# Side-chain swaps in an antibody Fv against a bacterial microcompartment protein

The target is a bacterial microcompartment domain-containing protein from Eubacteriaceae, possibly a single domain of it.

Target sequence: MKVKYQFISNPDSNTVRLVQGRMRPAERKRMEEGQMPDFGAFLLIQGTIPEMIQAADISVKASDVVSFELVGNCPQSFITIVIAGKIRSVQTALKAVLAARDNRTDDILGSFA

Starting Fv: VH: QVQLQESGPGLVKPSETLSLTCTVSGFSMTFLIIHWVRQAPGKGLEWLGVIRDSGITTYNTPFTSRLTISVDTSKNQFSLKLSSVTAADTAVYYCARSDDGSLDHWGQGTLVTVSS VL: EIVLTQSPDFQSVTPKEKVTITCRASQSVDENLHWYQQKPDQSPKLLIKHASELESGIPSRFSGSGSGTDFTLTINSLEAEDAATYYCQQSDQRPLTFGQGTKLEIK

The two are predicted to dock like this:
């Protein structure tokens, strides 16, 4: 199964506010309190909880990015995470996530890699 | 404006633990990412690991059993501990900032000598 | 891990000449390759990021090019202050790795 994602370069201020509005309060406070450095990109990734936890882990281990969940309700237990940072760092994180998926075994193992 | 400064004891005995701090000024600790790099005398640069303000770390593989990198945001400090040192750990140790994979701000470095 | 091999290891150069240093990666790093200058007893200084982007405050005689596995740092019209050791570094994957260095001397 392909991981659904959207890459947003140089997000407009309204786009940033949409993302902020779905952040958990603690993460939103950090973004606001830090007088946040301009994030150069957002990578929004959606999938199952295990897939997204792994994607977040891969991303923050692969490059200079932050990760957080966009809060929302999905009956199928899908969640959305955001990987944010400078454009090049977010691109590196995406490359790492996609590479882990390409290395996973067939669907009978059910893993996201 | 942004300043990084390493500090530590300079001399450490073999088998003991090397402890360093990197003090940050002129920059918010929020979302800060600090890399540790060392350079043995007359040698090239060796990446040790990275930490972010949240405390998440990644270590270079040879050091995973001996290296601990930590952060104290209340003191604007990052710390490095390397246990069980030998003469091979003699080096200048640097902390450096990154947000795009390049290391755009470096501390001045601190020499640590491992000698009995 | 990704090995970066620089060439040459050492070069003695006359002022005003063009200098070229290469860095070859053991696998593609896309454009995630950066260049540093280190003078004796000093910290490394970032010159070029992401293969070709000149860092703020760096003289325009420095330029970089390349993508994938083969990268070049060029110094047009070398000046005496450019005598230093130069390193490439990749950030395509961790661990971050550096080239072995290229030492430039002035004749």

The site on the target includes a loop running through Ser63, Asp64 and Val65 into the strand residue Val66, with Lys86 in another loop. Helices supply Met31, Gly34, Val60, Lys61, Ala62, Arg88, Ser89, Thr92 and Lys95.

Binder residues are marked VH or VL and numbered sequentially along each chain, without an antibody numbering scheme. Every structure and binding outcome described here is computed rather than measured. Each step modifies the running best, which at first is the starting Fv.

## Step 1: VH R52Y, VH T58S and VL D92P

For the variant with VH R52Y, VH T58S and VL D92P, the predicted strength of binding shrinks sharply. In the running best, VH Arg52 hydrogen-bonds to the backbone of target Val65 and rests against Val66, VH Thr58 grazes target Lys61, and VL Asp92 forms a salt bridge with target Lys95.

The variant cannot be placed reliably on the target. Proline removes a charge and constrains the loop, while tyrosine lacks arginine's flexibility, but no single swap can be blamed. None is kept.

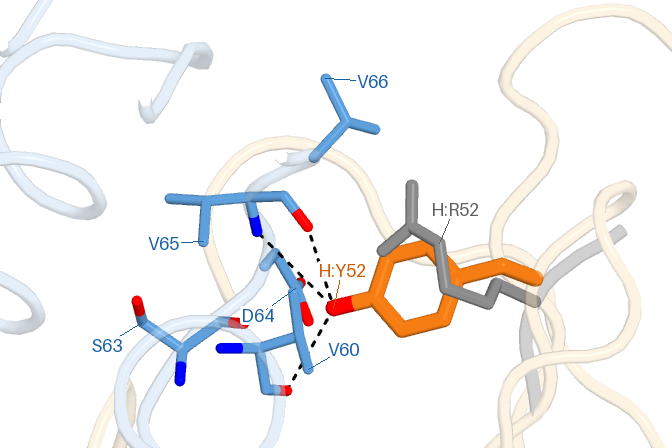
VH R52Y near target Val60 and Ser63 to Val66, with the old side chain gray, the new one orange and the target residues blue. In every panel, a dashed line is a polar contact in that particular model; the discussion ignores those that don't recur across predictions.

## Step 2: VL D92E

VL D92E is expected to leave the complex with the target about as stable as before. Glutamate forms a salt bridge with target Lys95, just as aspartate does. The flexible lysine can probably accommodate an acid of either length. The running best retains VL Asp92.

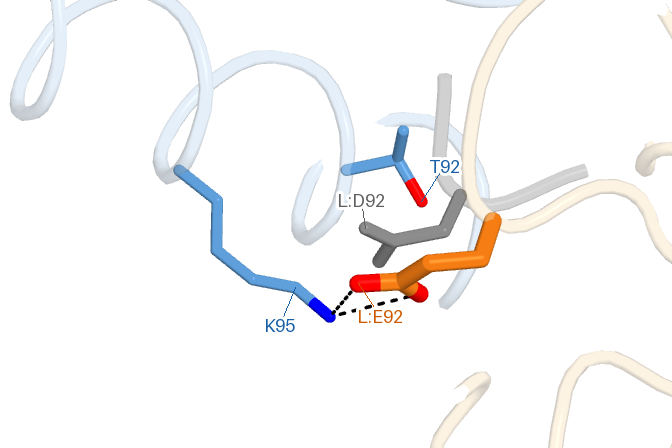
VL D92E beside target Thr92 and Lys95.

## Step 3: VL S91Y

The likely effect of VL S91Y, as modelled, is that binding gets much weaker. VL Ser91, in CDR-L3, only brushes target Thr92, and the tyrosine variant has no dependable bound arrangement. A light contact need not mean spare room, and the ring may simply be too large. Serine stays.

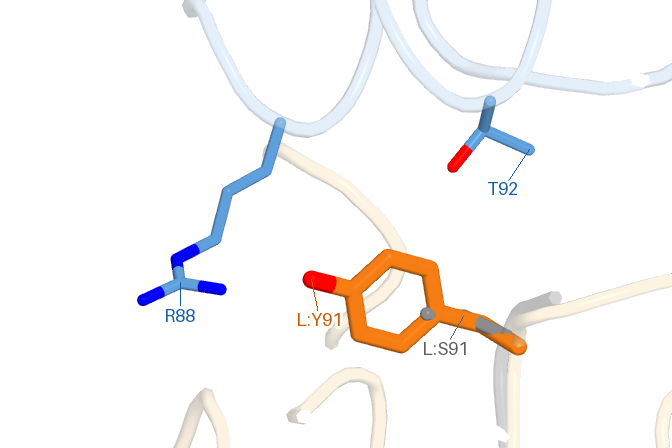
VL S91Y with target Arg88 and Thr92.

## Step 4: VH F31V

The VH F31V variant is predicted to leave this binder less able to bind the target. VH Phe31, in CDR-H1, lies against target Arg30, Met31 and Val66, whose nonpolar portions suit an aromatic ring. Valine's contacts are uncertain, but although hydrophobic, it is probably too short to cover the same patch. The swap is dropped.

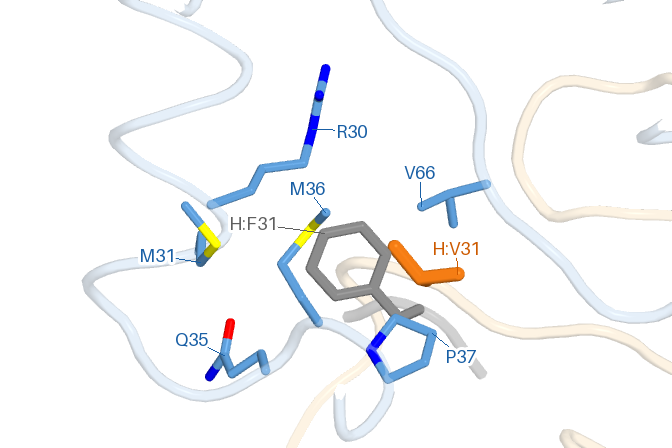
VH F31V among target residues including Arg30, Met31, Pro37 and Val66.

## Step 5: VH S98K

Consider VH S98K, which is predicted to worsen binding greatly. VH Ser98, in CDR-H3, hydrogen-bonds to target Asp64. Lysine might seem a natural partner for that acid, yet no convincing complex emerges. A long side chain may overshoot a partner already within reach of a short hydroxyl group. Serine is retained.

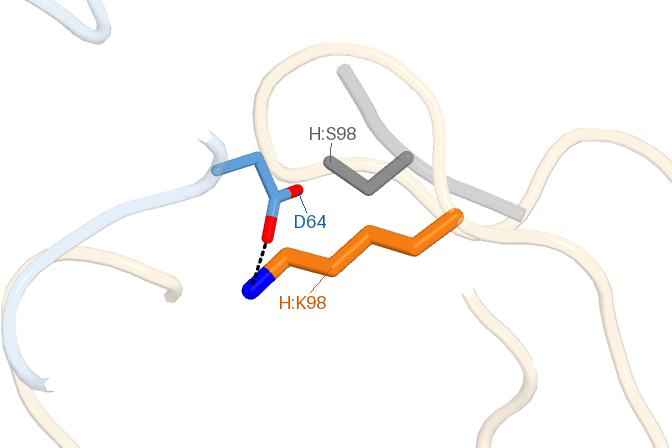
VH S98K next to target Asp64.

## Step 6: VL R94W

Per the model, binding after VL R94W moves steeply downward relative to the running best. VL Arg94, in CDR-L3, hydrogen-bonds to the backbone of target Val60, Lys61 and Ser63, lies along Lys61 to Ser63, and forms a salt bridge with Asp64.

Tryptophan has neither the charge nor the fan of hydrogen-bond donors, which plausibly explains why the variant finds no clear fit. Arginine stays.

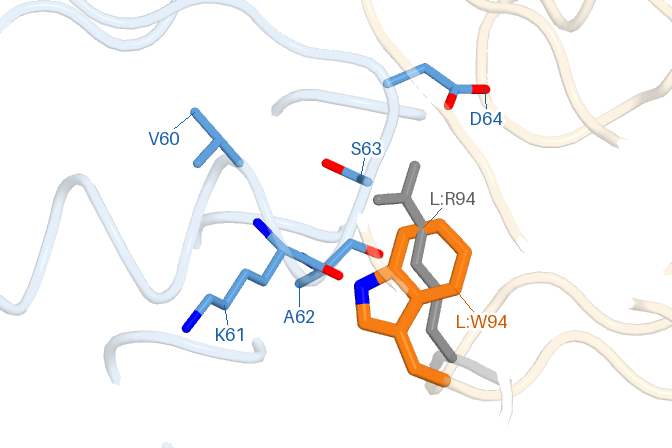
VL R94W laid onto the earlier design's pose, with target Val60 to Asp64.

## Step 7: VH F31D

For the VH F31D variant, the computed strength of binding shrinks. Aspartate touches target Pro37 in place of phenylalanine's Arg30, Met31 and Val66. Elsewhere, VH Asp99 gains a salt bridge with target Lys86, and VH Asp100 gains hydrogen bonds to target Ser89. Meanwhile, VH Thr30 leaves target Gly34, VH His35 loses its hydrogen bond to target Asp64, and VH Arg52 comes off target Val66.

The new polar contacts apparently do not repay those losses. Together with the valine result, this suggests a preference for a large nonpolar side chain. Phenylalanine remains.

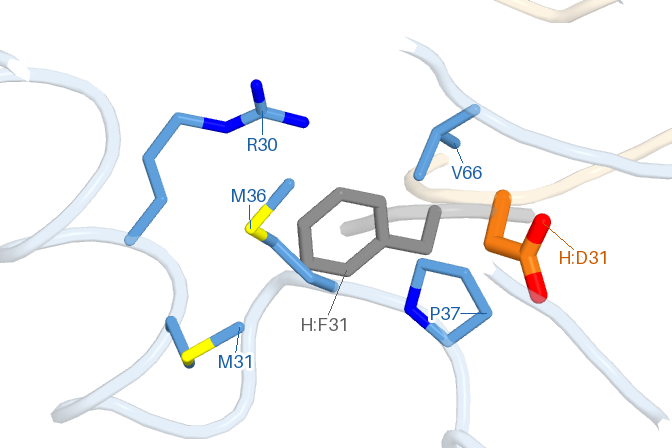
VH F31D with target Arg30, Met31, Met36, Pro37 and Val66.

## Step 8: VL R94H

Note that VL R94H is expected to weaken the complex with the target severely. The variant's placement is unresolved. Histidine can form hydrogen bonds, but it is shorter than arginine and mostly neutral, so it probably cannot engage both target Asp64 and the neighbouring backbone. The running best is unchanged.

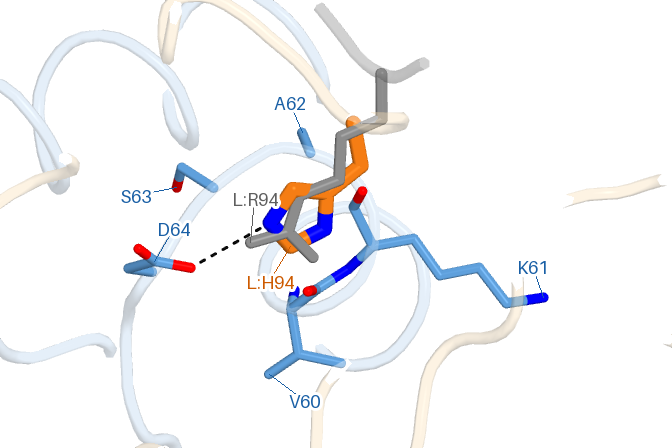
VL R94H alongside target Val60 to Asp64.

## Step 9: VH S98Q, VH D99K and VL S28V

The predicted effect of VH S98Q, VH D99K and VL S28V is that binding gets far weaker. Beforehand, VH Ser98 hydrogen-bonds to target Asp64, and VH Asp99 leans on target Lys86 while its backbone bonds to Ser89. VL Ser28 just reaches target Lys95.

No trustworthy contacts are available for the variant. Glutamine may crowd target Asp64, and the new lysine may repel target Lys86, but these effects cannot be separated. All three swaps are discarded.

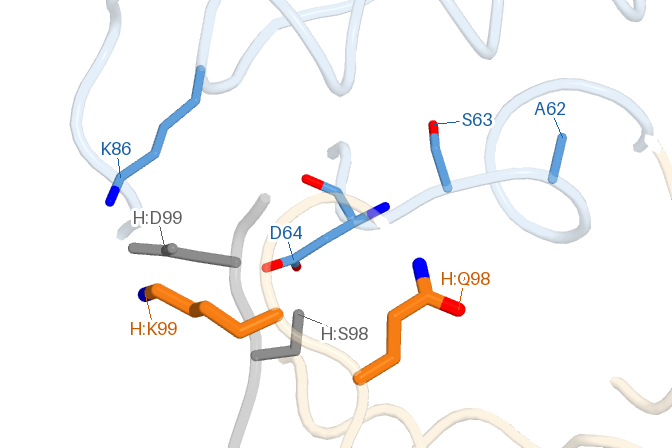
VH D99K and VH S98Q near target Ala62, Ser63, Asp64 and Lys86.

## Step 10: VH I33N

In the prediction, the VH I33N variant leaves this binder better able to bind the target. Both side chains at this CDR-H1 position sit against target Asp64, and a polar amide is plausibly a better neighbour for a carboxylate than a hydrocarbon is.

The contacts alone do not explain the gain: no new bond appears, VH Phe31 loses touch with target Arg30, and VL Arg94 loses its hydrogen bonds to the backbone of target Val60 and Ser63. This variant becomes the running best.

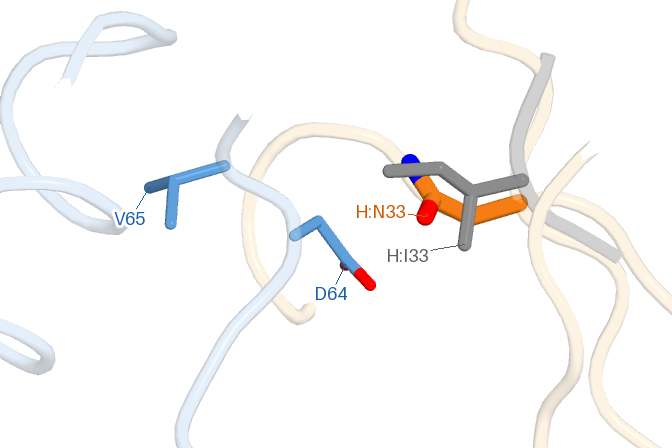
VH I33N beside target Asp64 and Val65.

## Step 11: VH N33H

Consider VH N33H, which improves modelled binding. Histidine keeps the contact with target Asp64 and also reaches Val65, touching it and hydrogen-bonding to its backbone. VL Arg94 regains its bond to the backbone of target Ser63.

The polar ring's extra reach seems to outweigh a possible cost, as VH Arg52 now lies near the like-charged target Arg30. VH His33 is carried forward.

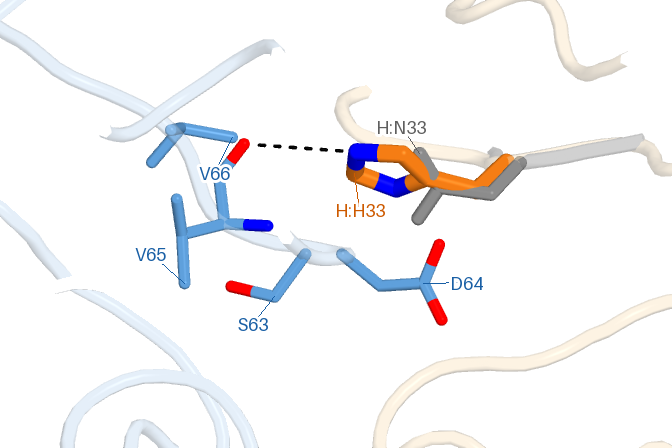
VH N33H with target Ser63 to Val66.

## Step 12: VL S91L

Per the model, binding after VL S91L falls far below that of the running best. Serine's glancing contact with target Thr92 gives way to a complex too uncertain to interpret. Leucine, like tyrosine, is much bulkier than serine, which again points to limited space. The swap is not kept.

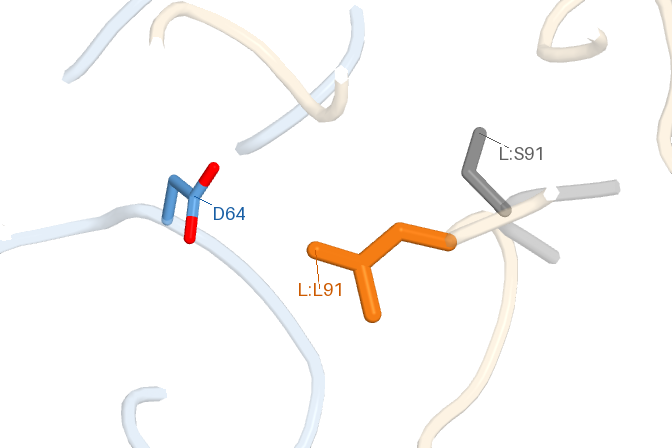
VL S91L near target Asp64.

## Step 13: VL S91Y

For the VL S91Y variant, now built with VH His33 present, the expected strength of binding again shrinks drastically. Serine skims target Thr92, whereas tyrosine yields no credible placement. The change in VH evidently does not make a large residue acceptable here, and VL Ser91 stays.

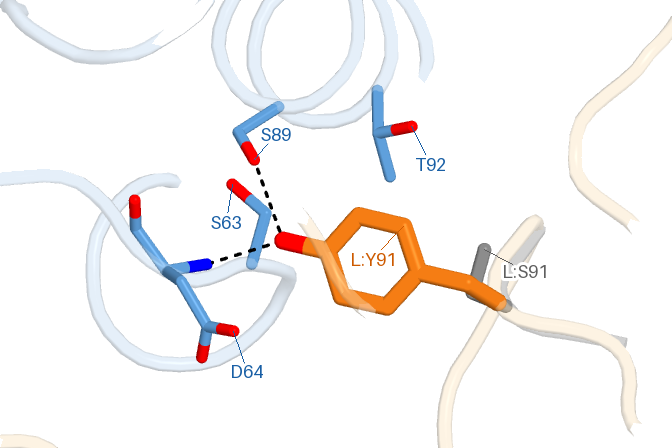
VL S91Y with target Ser63, Asp64, Ser89 and Thr92.

## Step 14: VH H33N, VH T58V and VH G101N

Together, VH H33N, VH T58V and VH G101N are expected to strengthen the complex with the target. Returning to VH Asn33 gives up target Val65 but keeps Asp64. In CDR-H2, VH Val58 settles against target Lys61, which threonine only grazes, perhaps because valine suits lysine's hydrocarbon stem.

In CDR-H3, VH Gly101 has only faint contact with target Asp64 and Ser89. Asparagine presses against both, hydrogen-bonds to target Ser63 and the Asp64 backbone, and bonds to Asp64 through its own backbone. Nearby, the backbones of VH Asp99 and VH Asp100 also gain hydrogen bonds to target Asp64, while VH His35 loses its bond there. VH Arg52 bonds to the backbone of target Val65 and moves clear of Arg30 and Val66.

Since asparagine fares worse than histidine at VH position 33 when compared alone, the gain probably comes from one or both of the other swaps, though neither is isolated. All three enter the running best.

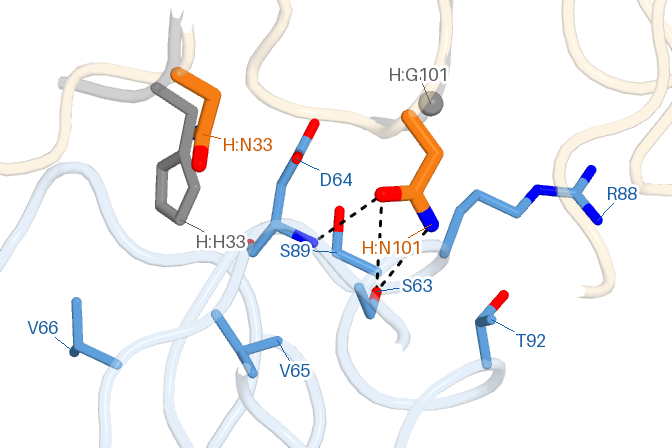
VH G101N and VH H33N with target Ser63 to Val66, Arg88, Ser89 and Thr92.

## Step 15: VH R52V, VH V58D and VH D100H

The computed effect of VH R52V, VH V58D and VH D100H is that binding gets much weaker. In the running best, VH Arg52 bonds to the backbone of target Val65, VH Val58 meets target Lys61, and VH Asp100 rests on target Lys86 while its backbone bonds to Asp64.

The variant has no well-defined position on the target. Valine cannot supply arginine's side-chain hydrogen bond, aspartate replaces a nonpolar contact, and histidine removes an acid beside a lysine. Any of these could contribute, and none is kept.

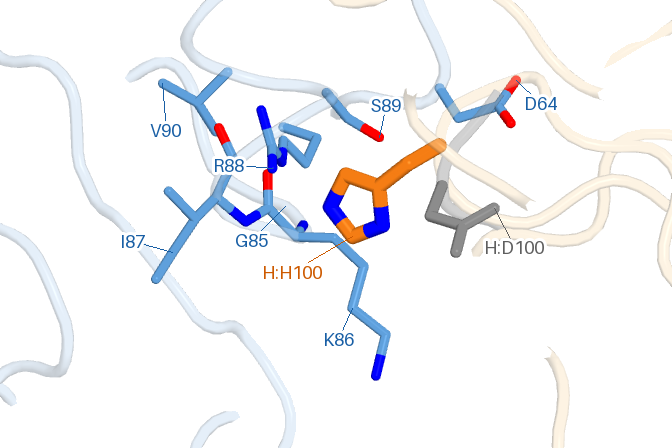
VH D100H laid onto the earlier design's pose, with target Asp64 and Gly85 to Val90.

## Step 16: VL D30E, VL N32H and VL R94V

The variant with VL D30E, VL N32H and VL R94V is predicted to leave this binder far less able to bind the target. Before the swaps, VL Asp30 forms a salt bridge with target Lys95, VL Asn32 hydrogen-bonds to target Thr92, and VL Arg94 lies against target Ala62 and Ser63 while pairing with Asp64.

The new contacts cannot be assigned. Losing arginine is a plausible cause, given the tryptophan and histidine results, but the CDR-L1 swaps may also matter. The running best stands.

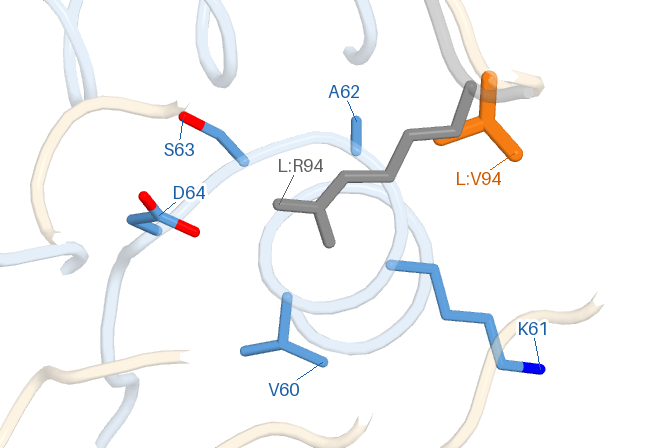
VL R94V laid onto the earlier design's pose, beside target Val60 to Asp64.

## The final design: VH I33N, VH T58V and VH G101N

The best design overall comes from step 14: VH: QVQLQESGPGLVKPSETLSLTCTVSGFSMTFLNIHWVRQAPGKGLEWLGVIRDSGITVYNTPFTSRLTISVDTSKNQFSLKLSSVTAADTAVYYCARSDDNSLDHWGQGTLVTVSS VL: EIVLTQSPDFQSVTPKEKVTITCRASQSVDENLHWYQQKPDQSPKLLIKHASELESGIPSRFSGSGSGTDFTLTINSLEAEDAATYYCQQSDQRPLTFGQGTKLEIK

Its predicted binding is far better than that of the starting Fv, and its interface is modelled with moderate confidence.

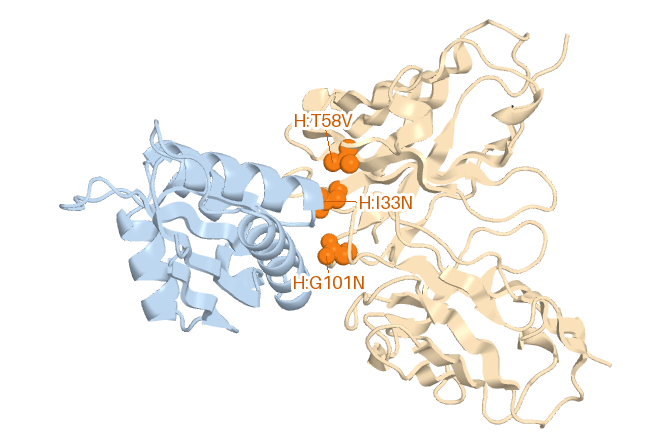
The whole final complex, with the target pale blue, the binder pale orange and the side chains that differ from the start as orange spheres.

## What this target wants from a binder

The predictions favor a close polar fit around target Asp64. That means serine at VH 98, arginine at VL 94, backbone hydrogen bonds from CDR-H3, and asparagine or histidine rather than isoleucine at VH 33. Asparagine at VH 101 and valine at VH 58 are favored as a pair.

Around this centre, the predictions favor phenylalanine at VH 31 against target Met31 and Val66. The best model also keeps VH Arg52 on the target Val65 backbone, VL Glu31 and VL Glu53 opposite target Arg88, and acids at VL 30 and VL 92 opposite target Lys95. Either aspartate or glutamate serves at VL 92.

The predictions argue against bulk at VL 91, a long side chain at VH 98, a small one at VH 31, and replacing VL Arg94.